Interviewer: The target is diphthamide biosynthesis protein 3: MAVSYYDEIELEDMEFDEGKQAFTYPCPCGDKFEITLEQLKNEEDIARCPSCTLLIRVIYDPLDFV

The starting antibody Fv is: VH: QVQLVQSGAEVKKPGSSVKVSCKASGGTFSLGRISWVRQAPGQGLEWMGWIIAVLDKTNYAQKFQGRVIITADESSNTAYMELNSLKSEDTAVYYCAKGPGIELSGGIYLLFRYLDIWGQGTMVTVSS VL: DIVLTQTPLSLPVSLGDQASISCRSSQSLQYSNGKARLHWYLQKPGQSPKLLIYKASNRASGVPDRFSGSGSGTDFTLKISRVEAEDLGVYFCSQSKIGSPYTFGAGTKLELK

This is the structural model for those sequences.
Amino acid sequence: MAVSYYDEIELEDMEFDEGKQAFTYPCPCGDKFEITLEQLKNEEDIARCPSCTLLIRVIYDPLDFV
Amino acid sequence: QVQLVQSGAEVKKPGSSVKVSCKASGGTFSLGRISWVRQAPGQGLEWMGWIIAVLDKTNYAQKFQGRVIITADESSNTAYMELNSLKSEDTAVYYCAKGPGIELSGGIYLLFRYLDIWGQGTMVTVSS
Amino acid sequence: DIVLTQTPLSLPVSLGDQASISCRSSQSLQYSNGKARLHWYLQKPGQSPKLLIYKASNRASGVPDRFSGSGSGTDFTLKISRVEAEDLGVYFCSQSKIGSPYTFGAGTKLELK
């Protein structure tokens, strides 16, 4: 089943939140999309908003993490 | 502030090989991703490939696949580019270059892809 | 491979002129509202290239504010508001899009009339 994304955002355009250990990006609902460093290490590429159902696809190369 | 210092100019005959070194010195000694870019006399810039030493990963431009070997020695903070089967059209200045890295957590870095630090260049002349 | 087309290839100027250099990409260099993976380098005579602008519009450290980058998608511009003698040289655009080999434009030579 195809996933419908609100947007596609490159990881380096997101902000890293040290407290959450996650990258974040503004959501239209007023909250933020989130994807954790742990999720990225597992090669996941979907950031979710905790307050709504919107998704974004995170564009990154796993080789950019060292 | 990190500097990239390259080995000296070389004159080579067609069919031979050249190996250029690129040492990271000053400031932080992390190699990160080291790219090699060449420039023939009076010409533009041509990306040849990169290495990420800590991951033992390389990526080569298709044009150079099979002729270029990029390696690194983490203990000396030195990257190397070897170009085999040299031809006269390989006469160029060869640069190493790197981008920044940002520490995230627990010694994990995110490497950026733009090239903010360049070596001084190494002239390689191929003539019979 | 992503092709970058720079115009003009030669840009004669007088000191104090405004200069504008274009770079057009064969493919989009960004995703939606993100930053484009388009960078500008200056190579002064006899020197290595030096980064001027990264991700379309961000000035590198130590780069004067007379340099500005703009554009998105496939069309990008570097502007110099008042050309100084130290600005002369060859300007290259470059792209670093994920999944593609790095490529450079052919260069624009900024030179005195």

Where do they meet?

Designer: The light chain mainly faces an acidic patch around target E10, E12 and D13. The heavy chain covers target F16, F23 and the stretch from D61 to V66. All structures and outcomes here are computed, not measured. Numbering runs sequentially along each chain.

Interviewer: What does light-chain K to R at position 55, in CDR-L2, do?

Designer: It ranks about level with the start, which remains the current lead. Arginine keeps lysine's salt bridges to target E12 and D13 and adds a hydrogen bond to the E12 backbone. However, light-chain R37 loses its bridge to D13, perhaps cancelling the gain.

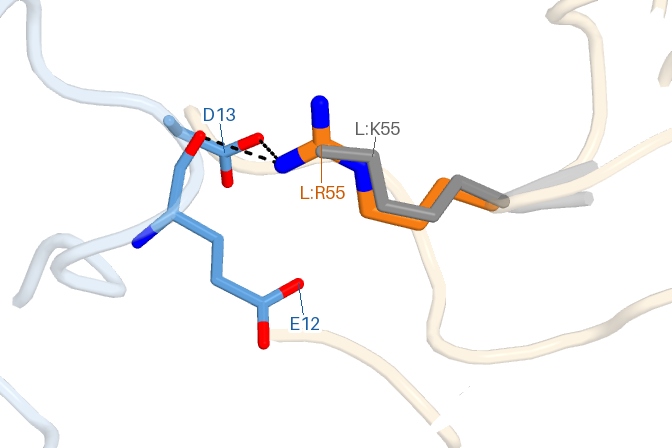
Light-chain K to R at position 55, with the old side chain gray, the new one orange, and target E12 and D13 blue. Here and below, any dashes link polar atoms that lie close in one sampled model; the description keeps to bonds found in a majority of the models.

Interviewer: And heavy-chain S to A at position 105 with Y to S at 109, both in CDR-H3?

Designer: That candidate ranks worse. Alanine lacks the hydroxyl that bonded to target Q21, while position 109 keeps its backbone hydrogen bond to target V66. Some light-chain contacts with the acidic patch also disappear. Neither edit can be blamed alone.

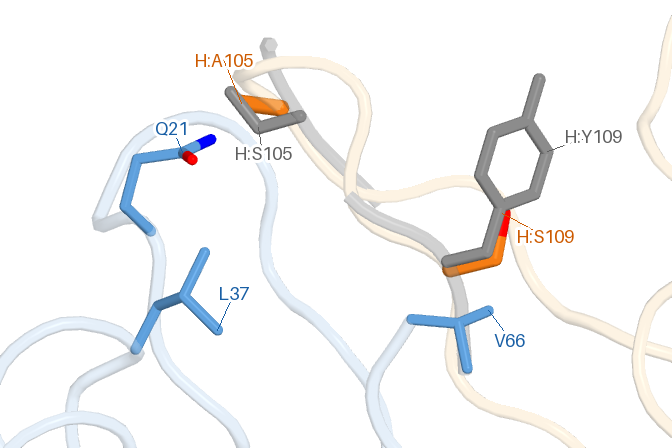
Heavy-chain S to A at position 105 and Y to S at 109, with target Q21, L37 and V66.

Interviewer: Heavy-chain R to M at position 33, in CDR-H1?

Designer: It is predicted to bind far worse. Neutral methionine cannot replace arginine's salt bridge to target D64, which suggests that pairing matters. The new complex is too uncertain to describe.

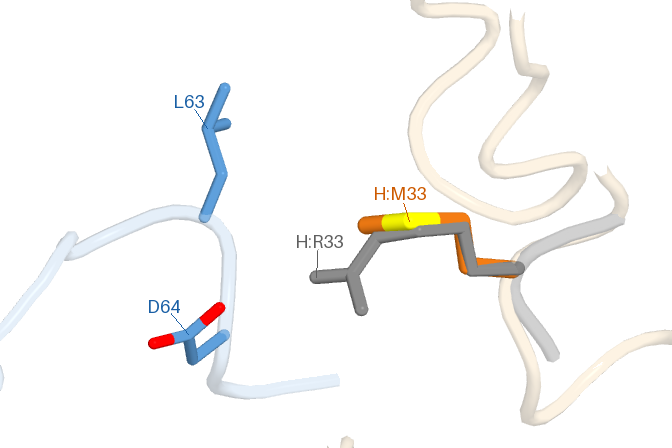
Heavy-chain R to M at position 33, with target L63 and D64.

Interviewer: How about heavy-chain L to F at position 111, in CDR-H3, with light-chain R to Q at 37, in CDR-L1?

Designer: Together they are expected to hurt. Phenylalanine keeps the backbone bond to target D64 but no longer nestles against that residue. Glutamine replaces salt bridges to target E10, E12 and D13 with hydrogen bonds to E10 and E12. Either change could contribute.

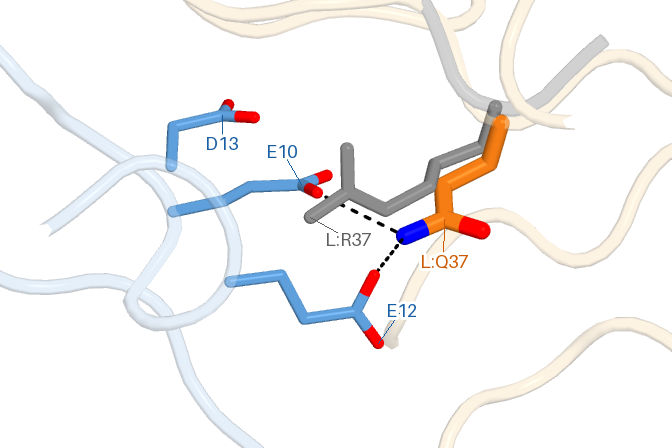
Light-chain R to Q at position 37, with target E10, E12 and D13.

Interviewer: Heavy-chain F to H at position 112, in CDR-H3, with light-chain R to H at 37?

Designer: This scores below the current lead. Heavy-chain H112 only grazes target E12, where phenylalanine rested. Light-chain H37 hydrogen-bonds to target E10, but arginine's salt bridges are gone. Mostly neutral histidines may hold this patch more loosely.

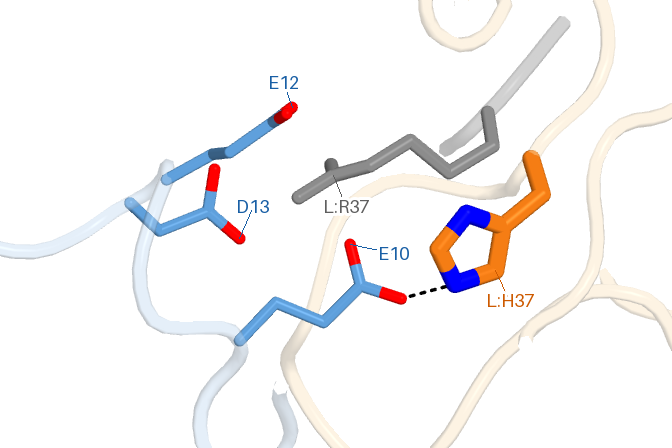
Light-chain R to H at position 37, with target E10, E12 and D13.

Interviewer: What about heavy-chain I to F at position 52, in CDR-H2, with S to A at 105?

Designer: Predicted binding is about unchanged, so neither is kept. Position 52 shifts from target L63 to V66, and heavy-chain W50 takes up L63. Alanine again gives up the bond to target Q21, so that bond seems dispensable, at least in this combination.

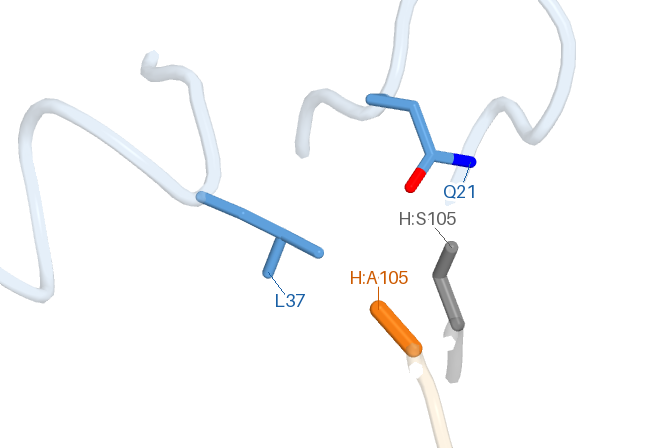
Heavy-chain S to A at position 105, with target Q21 and L37.

Interviewer: Heavy-chain R to I at position 113, in CDR-H3?

Designer: That is predicted to diminish binding sharply. Arginine bridges to target D61 and D64, and with isoleucine the antibody cannot be placed reliably. A hydrocarbon side chain probably leaves those charges poorly compensated.

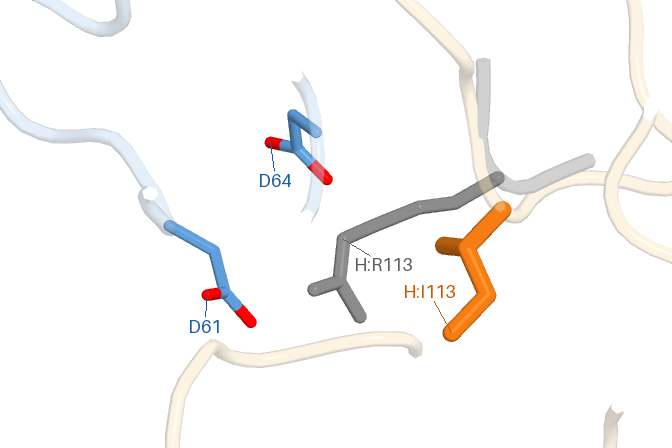
Heavy-chain R to I at position 113, with target D61 and D64.

Interviewer: And heavy-chain S to T at position 105 with light-chain R to Q at 37?

Designer: The pair roughly ties, leaving the start as the current lead. Threonine retains the hydrogen bond to target Q21 and adds packing there. Glutamine again trades salt bridges for hydrogen bonds to target E10 and E12, so a charge at light-chain 37 appears optional here.

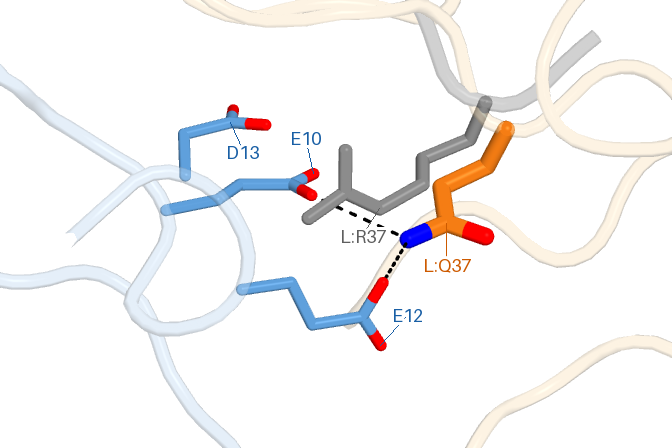
Light-chain R to Q at position 37, with target E10, E12 and D13.

Interviewer: Heavy-chain F to L at position 112?

Designer: It ranks better and becomes the current lead. Both side chains lie against target E12, so the contacts don't explain the gain. The smaller, nonpolar leucine may simply fit more comfortably.

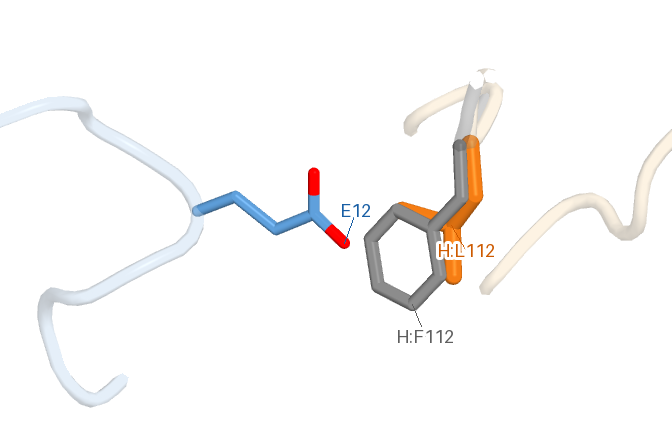
Heavy-chain F to L at position 112, with target E12.

Interviewer: What does heavy-chain L to F at position 55, in CDR-H2, do?

Designer: It scores about the same and is set aside. The ring keeps leucine's contacts with target L63 and V66 and also reaches F65, but touching more surface brings no predicted benefit.

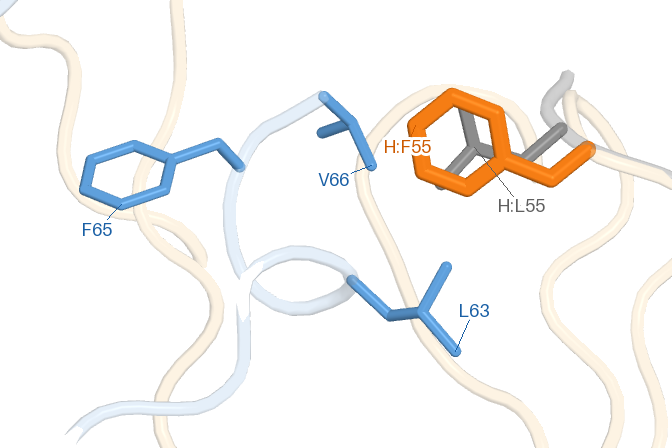
Heavy-chain L to F at position 55, with target L63, F65 and V66.

Interviewer: Take heavy-chain L to I at position 31 and G to W at 107, with light-chain S to Y at 32 and R to N at 37.

Designer: This candidate is predicted to bind worse. The heavy-chain positions, in CDR-H1 and CDR-H3, only brush target V66 before and after. In CDR-L1, tyrosine loses serine's hydrogen bond to target D7, and asparagine offers just a hydrogen bond to target E10. The light-chain losses are plausible causes, though none is isolated.

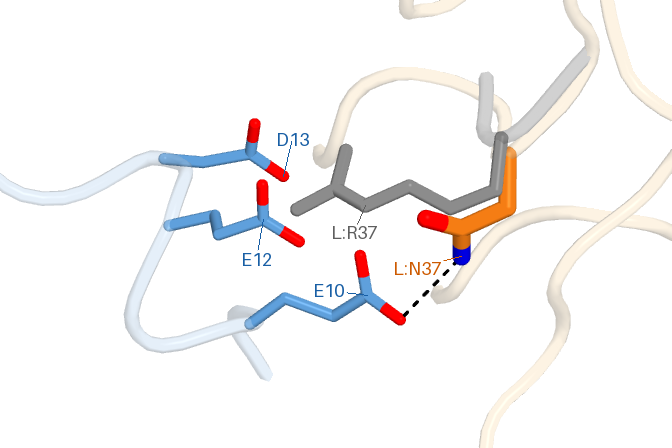
Light-chain R to N at position 37, with target E10, E12 and D13.

Interviewer: Heavy-chain Y to L at position 109?

Designer: The ranking hardly moves, so tyrosine stays. Leucine adds some packing against target V66 and preserves the backbone hydrogen bond to it, an interaction that uses no side-chain atoms.

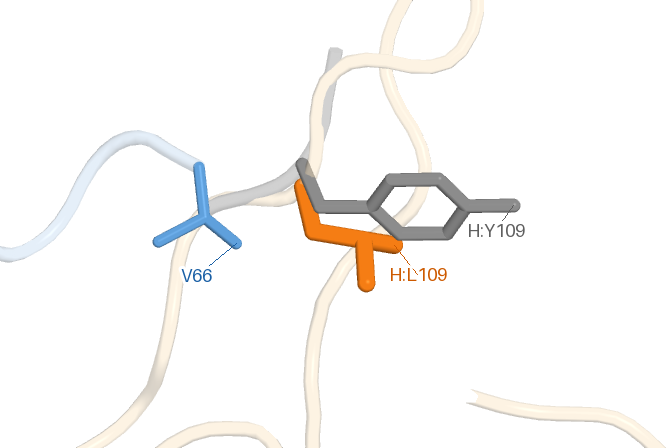
Heavy-chain Y to L at position 109, with target V66.

Interviewer: How about heavy-chain I to R at position 102 and Y to H at 114, both in CDR-H3?

Designer: They are predicted to boost binding, and both join the current lead. Isoleucine had no lasting contact, whereas the long arginine donates hydrogen bonds to the backbone of target E12 and M14. Histidine loses tyrosine's faint contact with E12. Arginine looks the likelier contributor, but the edits are not separated.

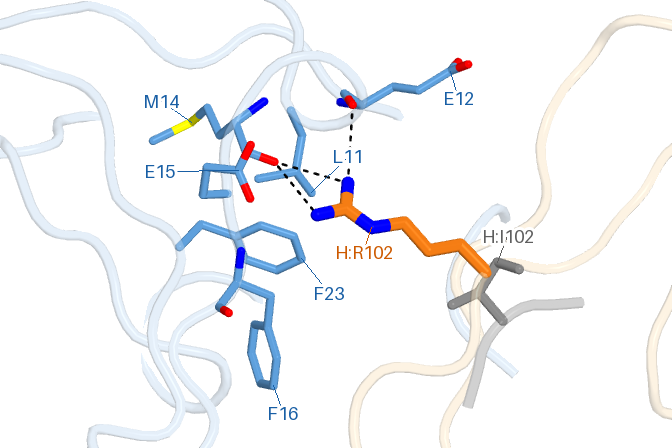
Heavy-chain I to R at position 102, with target E12, M14 and their neighbors.

Interviewer: And heavy-chain V to P at position 54, with light-chain Q to F at 30, R to Q at 37 and Y to W at 102?

Designer: This scores above the current lead and replaces it. Light-chain F30, in CDR-L1, gains a hydrophobic contact with target I59, while light-chain Q37 gives up the salt bridges, leans on target E10 and hydrogen-bonds to E12. Light-chain K55 picks up the bridge to E10. Proline, in CDR-H2, meets target V66 as valine did, and light-chain 102, in CDR-L3, has no consistent contact either way. The credit belongs to the set.

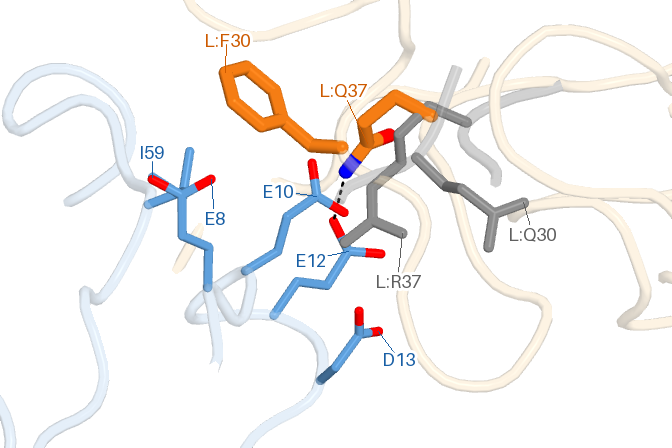
Light-chain R to Q at position 37 and Q to F at 30, with target E8, E10, E12, D13 and I59.

Interviewer: What about heavy-chain L to R at position 110 and L to F at 111, with light-chain F to A at 30 and K to Y at 55?

Designer: It ranks far worse and is dropped. No dependable structure emerges, so only the old contacts offer clues. Arginine puts a charge where leucine met target L11, D64 and F65, and phenylalanine adds bulk near D64 and V66. Alanine removes the ring covering target I59, and tyrosine removes a positive charge from the acidic patch.

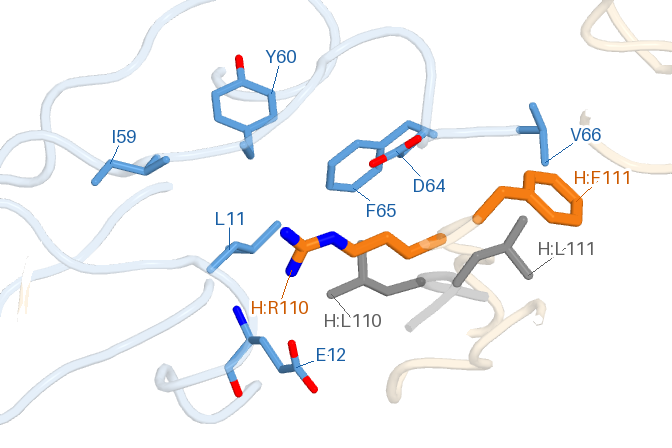
Heavy-chain L to R at position 110 and L to F at 111, with target residues including L11, D64, F65 and V66.

Interviewer: Which design comes out on top?

Designer: The one with heavy-chain P54, R102, L112 and H114 and light-chain F30, Q37 and W102. It ranks far better than the start, and its interface is confidently predicted: VH: QVQLVQSGAEVKKPGSSVKVSCKASGGTFSLGRISWVRQAPGQGLEWMGWIIAPLDKTNYAQKFQGRVIITADESSNTAYMELNSLKSEDTAVYYCAKGPGRELSGGIYLLLRHLDIWGQGTMVTVSS VL: DIVLTQTPLSLPVSLGDQASISCRSSQSLFYSNGKAQLHWYLQKPGQSPKLLIYKASNRASGVPDRFSGSGSGTDFTLKISRVEAEDLGVYFCSQSKIGSPWTFGAGTKLELK

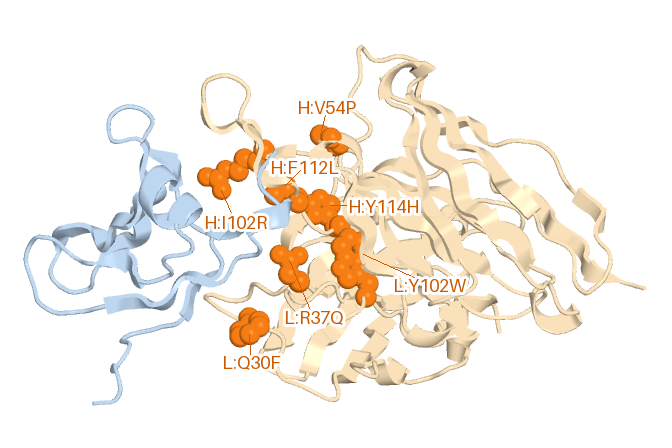
The final complex, with the target pale blue, the binder pale orange, and side chains that differ from the start as orange spheres.

Interviewer: So what does this target want from a binder?

Designer: The predictions most clearly favor arginines at heavy-chain 33 and 113, both paired with target D64. They also favor leucine over phenylalanine at heavy-chain 112, against target E12.

Around these, the top design keeps nonpolar side chains on nonpolar surface: heavy-chain 52, 54 and 55 over target L63 and V66, heavy-chain L104 and L110 around target F65, and light-chain F30 and I98 at target I59. The backbone of heavy-chain 109 and 111 pairs with the target's tail. Heavy-chain R102 bonds to the target backbone beside the acidic patch, while light-chain 55 supplies positive charge. Light-chain 37 accommodates arginine or glutamine, whereas histidine and asparagine appear only in combinations that rank worse.

Avoid making either D64 partner hydrophobic, and don't assume that a larger ring or an extra contact will improve predicted binding.